A nanobody against a RelE/StbE family toxin

The starting design was a 116-residue nanobody set against a helix and adjoining loop of its target, a bacterial RelE/StbE family addiction module toxin. All structures and binding effects here were computed, not measured.

Target sequence: MFEIKIAPQAAADLLEIKDYIENELQNPIAAHNTISKIIETYENLTVFPNVGIPVEKYVSFPTDYKFVLANNYSIFYRIEDEVIRIVRILYSRRDFVRILFGENSK

Starting design: QLQLVESGGGLVQAGGSMRLSCAASGSEKTSNGGWHRQAPGKQRELVAAIFNGEPYYDDSVKGRFTISRDNTKNTVYLQMNSLKVEDTAVYYCARTRWSGSLPVYWGQGTQVTVSS

A model of the two together, with the target as the first chain:
């Protein structure tokens, strides 16, 4: 019913996460398990599309972005008709507002 | 390989309560589970789910419905309290597998009818 589409930047986020855990932390098993959990999590949105936490609760402007958690990672997405678009995948403690919306609040 | 056995449902008076169950048979574990419902002439809608250990409820059922999981029985439950006539629908259990490809398992549907 719903289709998953992965934005190019979200695909890059996945690779960055994999490389960090595998190479910087030297833990290829954890890298595999983390990536698998992230992919399983966002693929399950085709069945449970509305489960995400609205990003609007954390900002002062309207947005239709939502997120779900996979371990310590936030998977940001939006629903467009019957398409679930994965827009970013970020470590949960990062400043997602600046990353998602492109604002330069230097 | 994975089969869902739905139970519960039937006719209940408005204000009443009912519990739906969704047991998964077989040795495979599921990571997420929940219920969709479809009233006559309406699209199927997500009602409640346990998603990565967290409960989700549609606004129309918050405070009245409670979803829970018993991992020893591989069963998800939907406790429905303070039922309203607008809760009348066929309720479908959905379960997803943890690893590998992502097969979705749907129940056959359970009629819930709320009369005034």
């Amino acid at each position: 019913m719903f289709e998953i589409k992965i934005a190019p930047q979200a695909a890059a986020d996945l690779l960055e996460i994999k490389d960090y855990i595998e190479n910087e932390l030297q833990n290829p098993i954890a890298a595999h398990n983390t990536i698998s959990k992230i992919i399983e999590t966002y693929e399950n949105l085709t069945v449970f599309p509305n489960v995400g936490i609205p990003v609007e609760k954390y900002v002062s402007f309207p947005t239709d972005y939502k997120f779900v958690l996979a371990n310590n990672y936030s998977i940001f997405y939006r629903i467009e008709d019957e398409v679930i678009r994965i827009v970013r995948i970020l470590y949960s403690r990062r400043d997602f507002v600046r990353i998602l919306f492109g604002e330069n609040s230097k | 390989q994975l089969q869902l056995v739905e139970s519960g449902g039937g006719l209940v008076q408005a204000g009443g309560s009912m519990r739906l169950s969704c047991a998964a048979s077989g040795s495979e574990k599921t990571s997420n589970g929940g219920w969709h419902r479809q009233a006559p002439g309406k699209q199927r809608e997500l009602v409640a789910a346990i998603f990565n250990g967290e409960p989700y409820y549609d606004d129309s059922v918050k405070g009245r419905f409670t979803i829970s999981r018993d991992n020893t029985k591989n069963t998800v439950y939907l406790q429905m309290n303070s039922l309203k006539v607008e809760d009348t629908a066929v309720y479908y259990c959905a379960r997803t597998r943890w690893s590998g490809s992502l097969p979705v398992y749907w129940g056959q549907g359970t009629q819930v009818t709320v009369s005034s």

Numbering runs sequentially along each chain, not by an antibody scheme. The binder surrounded target F48 with N32 from CDR1, A49 and F51 from CDR2, A94 from CDR3, and framework residues H36 and L46. Binder H36, T96, V104 and W106 met target V47, while binder N32 and T96 hydrogen-bonded to target N44.

1. With F51L, the predicted association with the target deteriorated sharply. The CDR2 phenylalanine had touched target T41, N44, L45, F48, V51 and V68, whereas the variant could not be placed reliably. Leucine probably could not fill the space of that broad ring, and the starting design remained the parent sequence.

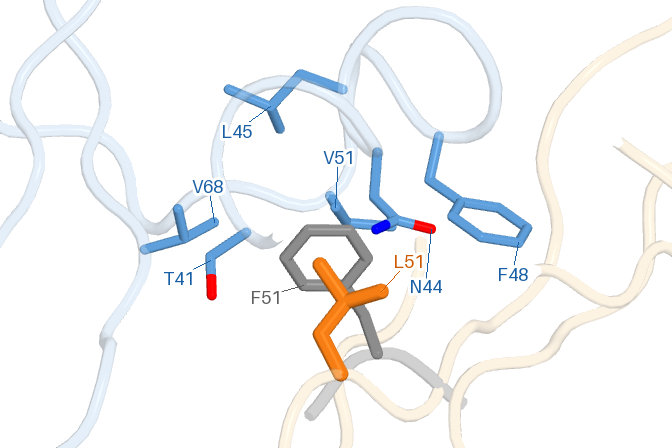
F51L beside target T41, N44, L45, F48, V51 and V68, with the old side chain gray, the new one orange and target residues blue. These views use one predicted model apiece and draw its polar contacts as dashes; some don't hold up in repeat predictions, and the text doesn't count them.

2. Variant E54R had higher predicted affinity than the parent sequence. The CDR2 glutamate had made no lasting contact, but arginine rested against target I53, plausibly using its long aliphatic stem to extend the interface. R54 was carried forward.

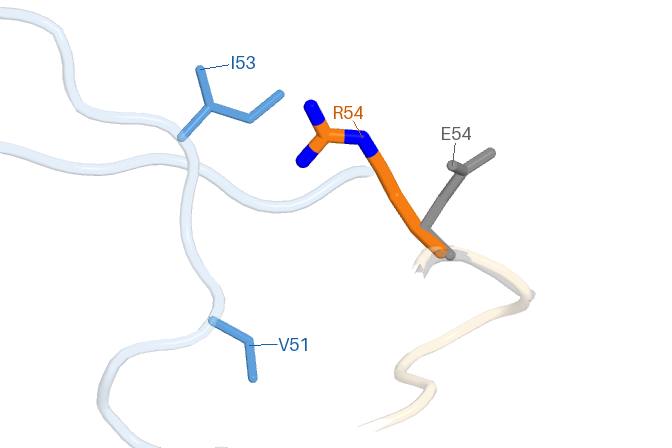
E54R near target V51 and I53.

3. Once N32H was introduced, the modelled interaction weakened. Histidine kept this CDR1 position's hydrogen bond to target N44 and contact with F48, and also packed against N44. However, binder H36 lost target F48, and binder N52 lost its hydrogen bond to target T41, suggesting that the larger ring shifted the fit. N32 stayed.

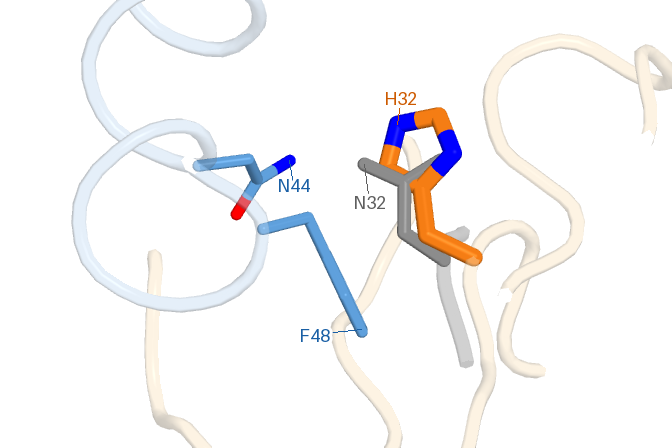
N32H beside target N44 and F48.

4. Consider T96R, which greatly worsened predicted binding. The CDR3 threonine had hydrogen-bonded to target N44 and touched V47. Arginine lost both interactions, though it still lay against target N44 and gained a hydrogen bond to T46. A long, charged side chain seemed poorly suited here and was dropped.

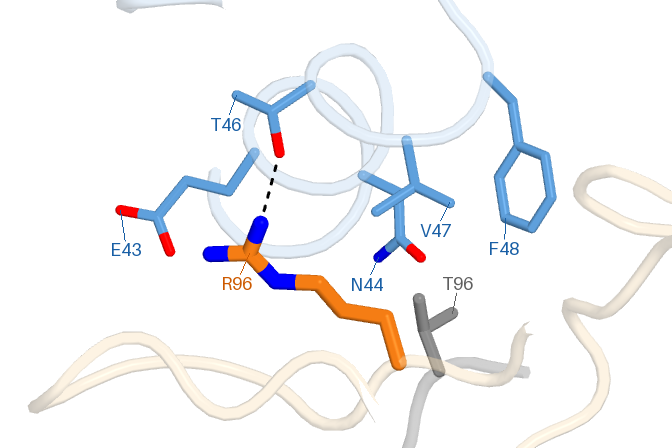
T96R among target E43, N44, T46, V47 and F48.

5. S99N probably left the binder holding about as tightly, by prediction. Both residues hydrogen-bonded to target E40 through the CDR3 backbone, which may explain why the side chain mattered little. S99 was retained.

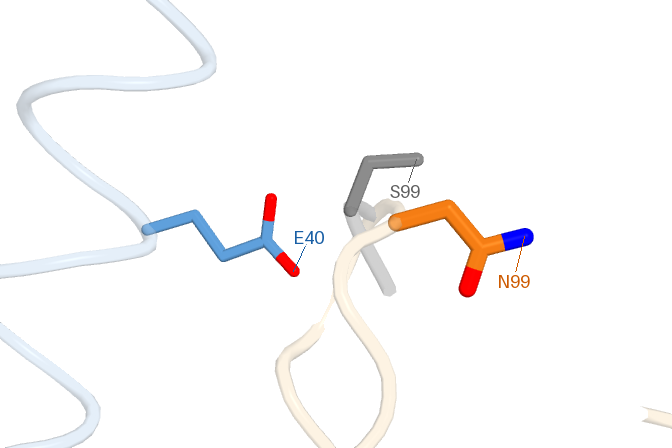
S99N beside target E40.

6. After Y56T, the binder was expected to hold far more loosely than the parent sequence. The CDR2 tyrosine had covered N50 and V51 in the target loop, and the variant had no dependable placement. Threonine was presumably too short to replace the ring, so Y56 remained.

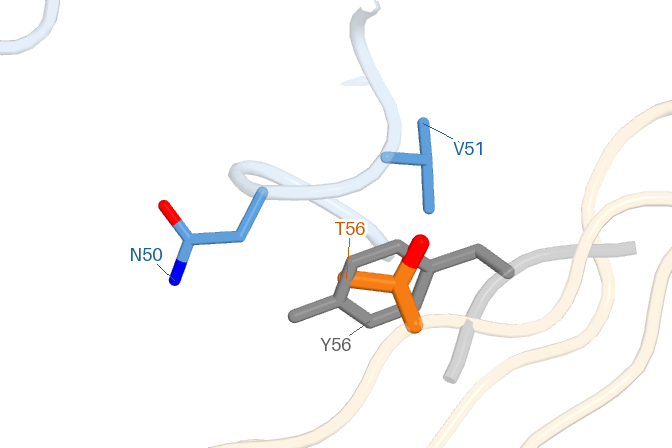
Y56T beside target N50 and V51.

7. With G33A and T96V, the computed association improved. In CDR1, alanine only grazed target F48, as glycine had. In CDR3, valine stayed against target N44 but lost threonine's hydrogen bond and its contact with V47. Alanine may have steadied its loop, or valine may have suited the nonpolar surroundings, but neither was tested alone. Both were carried forward.

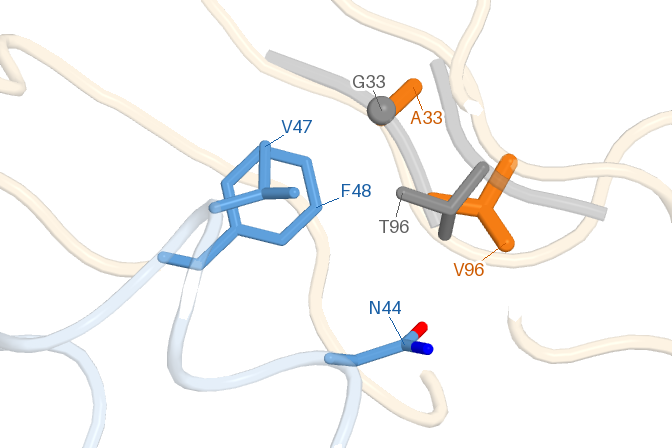
G33A and T96V near target N44, V47 and F48.

8. The variant combining F51L and N52R had far lower predicted affinity than the parent sequence. It removed both the CDR2 phenyl ring and the asparagine that hydrogen-bonded to target T41 and the L69 backbone, and no convincing arrangement emerged. F51L had already been damaging alone, so arginine's effect remained unclear. Neither was kept.

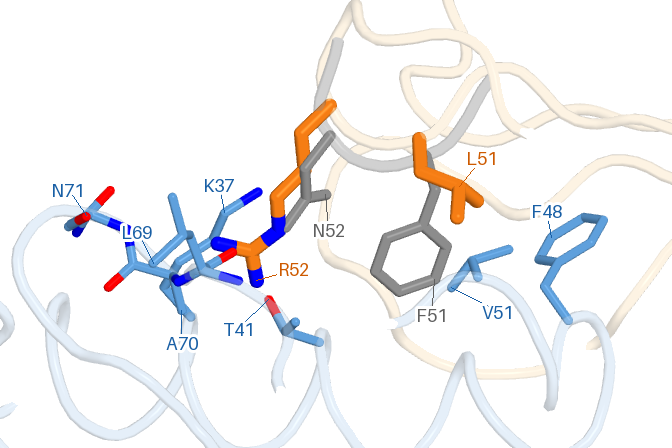
F51L and N52R overlaid on the earlier pose, near target K37, T41, F48, V51 and L69.

9. Once A33F and V96L were introduced, the modelled interaction weakened greatly. Binder A33 had skimmed target F48 and binder V96 had met target N44, but the variant's position was uncertain. Enlarging both side chains may have crowded the interface, and the pair was discarded.

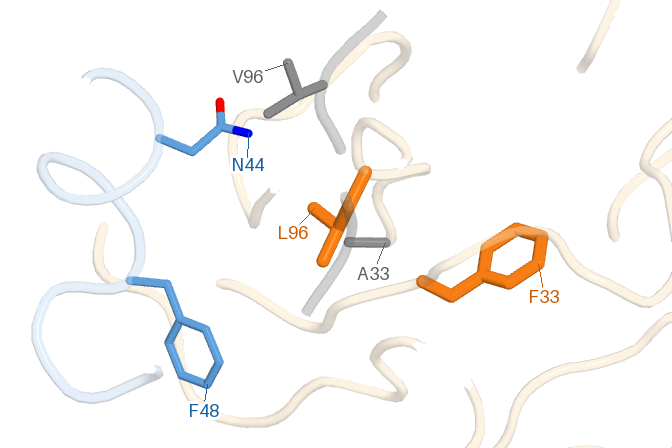
A33F and V96L near target N44 and F48.

10. Consider S101G, which tended to leave predicted binding alone. This CDR3 position brushed target E40 and E43 either way, and glycine also brushed N44. Binder V96 gained contact with target F48, and the binder's G100 backbone hydrogen-bonded to target E40, without evident benefit. S101 stayed.

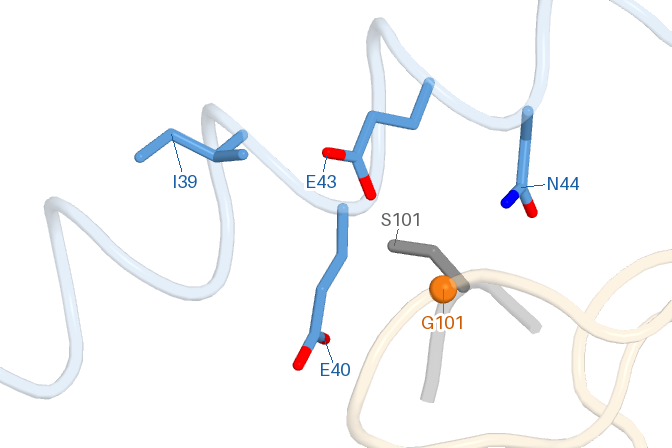
S101G near target I39, E40, E43 and N44.

11. G34W probably left the binder attached much less tightly, according to the computation. The CDR1 glycine had lightly touched target F48, and the variant found no reliable fit. There was likely no room for an indole so near that enclosed ring. G34 was retained.

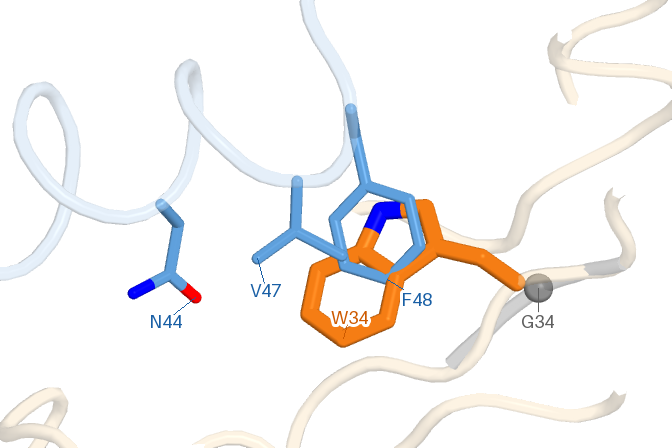
G34W overlaid on the earlier pose, near target N44, V47 and F48.

12. After R54M and S101N, the binder was predicted to hold more loosely than the parent sequence. Binder R54 had packed against target I53 and by now also hydrogen-bonded to the target's V51 backbone. Neither new residue made lasting contact, although binder V96 gained target F48. Losing arginine's interactions was a plausible cause, but the mutations were not separated. Both were dropped.

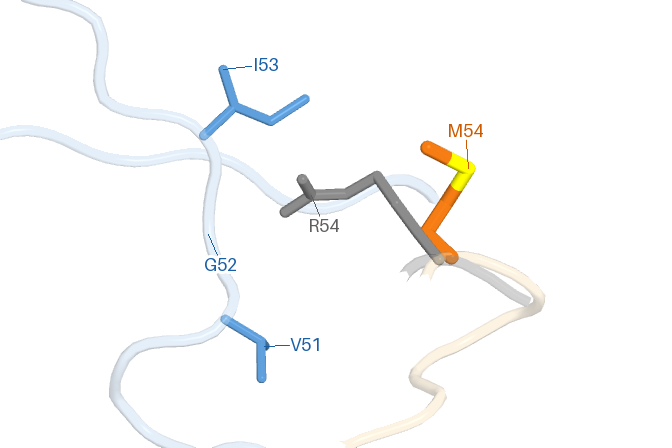
R54M beside target V51, G52 and I53.

13. With P103E, the predicted association improved. Neither residue at this CDR3 position steadily touched the target. Nearby, binder V96 exchanged target N44 for V47 and F48, and binder W98 gained target I39. Replacing the rigid proline may have let the loop settle differently, though no direct contact explained the gain. E103 joined the parent sequence.

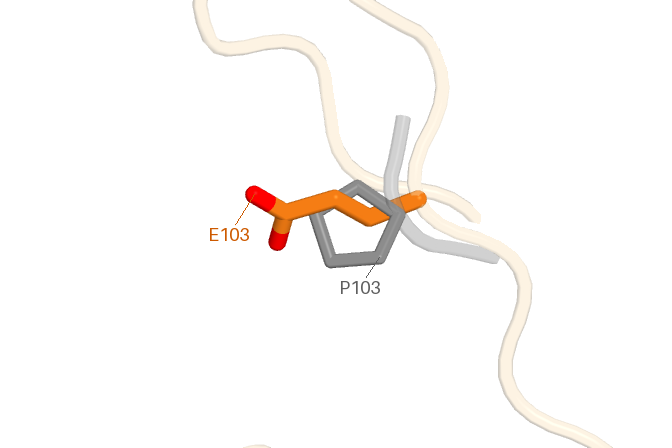
P103E, with no target residue close enough to be drawn.

14. Variant W98H roughly matched the parent sequence in computed affinity. The CDR3 tryptophan had spanned target I39, E40 and E43, while histidine reached only E40. Binder L46 gained target N50, and binder L102 lost target N44. The larger ring thus appeared dispensable, but W98 stayed.

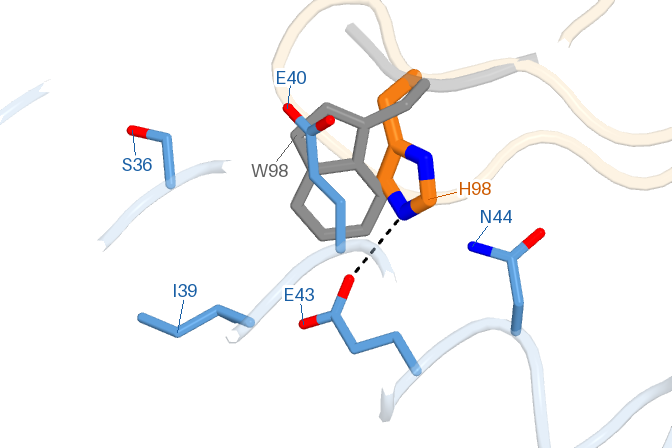
W98H near target S36, I39, E40, E43 and N44.

15. Once V96L was introduced alone, the modelled interaction persisted about unaltered. Leucine kept valine's contacts with target V47 and F48 and added N44, which binder L102 lost. This tolerance pointed toward A33F as the problem in variant 9, although the parent sequence had since changed. V96 remained.

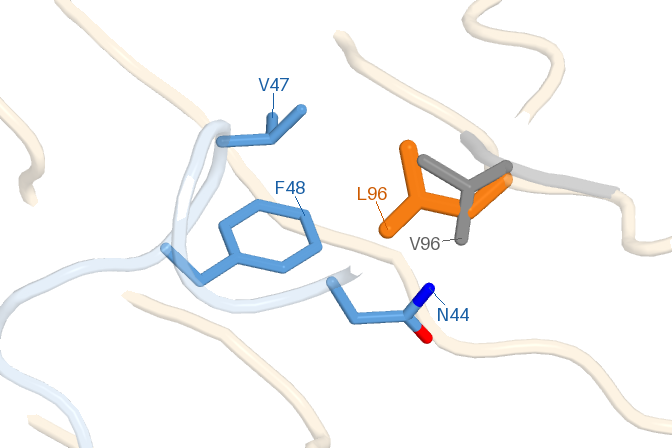
V96L beside target N44, V47 and F48.

16. Consider G34L with L102Y, which greatly worsened predicted binding. Binder G34 had grazed target F48 and binder L102 had rested on target N44, but the variant could not be positioned with confidence. Crowding at position 34 would agree with G34W, though the CDR3 tyrosine might also have contributed. Neither was kept.

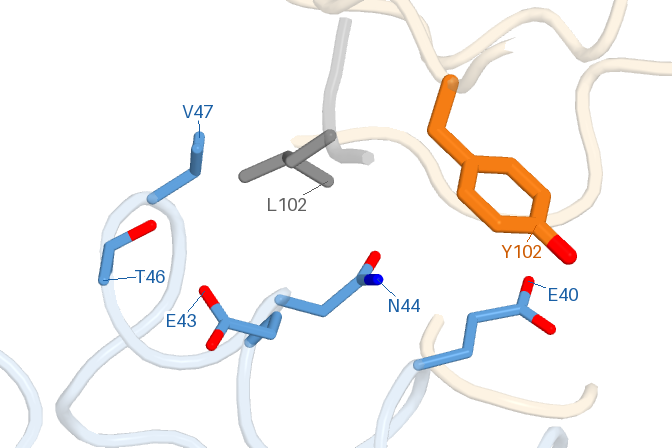
L102Y overlaid on the earlier pose, near target E40, E43, N44, T46 and V47.

17. A49V probably left the binder holding less tightly, by prediction. Both residues met target F48 from CDR2, but binder R54 lost its hydrogen bond to the target's V51 backbone. The branched valine may have nudged the loop away, and A49 was retained.

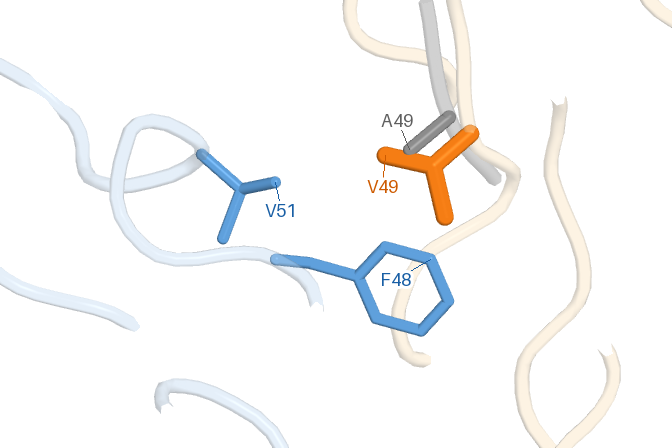
A49V beside target F48 and V51.

The best design carried G33A, E54R, T96V and P103E. It was predicted to bind far better than the start, with a confidently modelled interface.

Final design: QLQLVESGGGLVQAGGSMRLSCAASGSEKTSNAGWHRQAPGKQRELVAAIFNGRPYYDDSVKGRFTISRDNTKNTVYLQMNSLKVEDTAVYYCARVRWSGSLEVYWGQGTQVTVSS

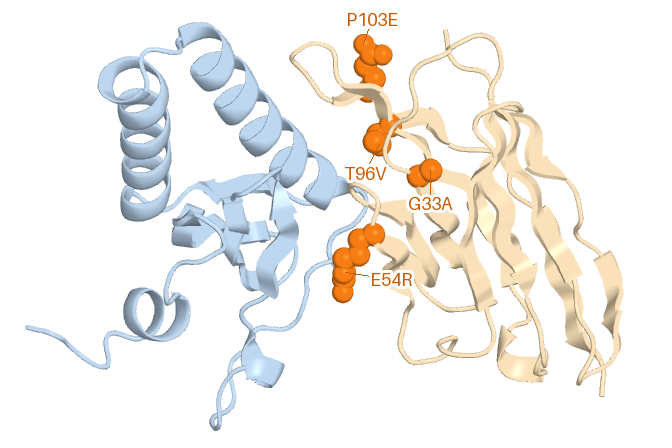
The whole final complex, with the target pale blue, the binder pale orange and side chains that differ from the start as orange spheres.

The predictions favored a close fit around target V47 and F48, supported by the nanobody's framework and by aromatic rings at binder positions 51 and 56. Near target F48, they preferred compact binder residues: asparagine at 32, glycine at 34 and alanine at 49. Alanine at 33 and valine at 96 helped as a pair, and position 96 accepted nonpolar leucine but fared badly with arginine.

Farther out, the predictions favored binder R54, reaching target I53 and the V51 backbone, and glutamate over proline at binder position 103, apparently for indirect reasons. Binder positions 98, 99 and 101 tolerated the single mutations tried. The main changes to avoid were shrinking the CDR2 aromatics and adding bulk to the compact CDR1 and CDR2 residues around target F48.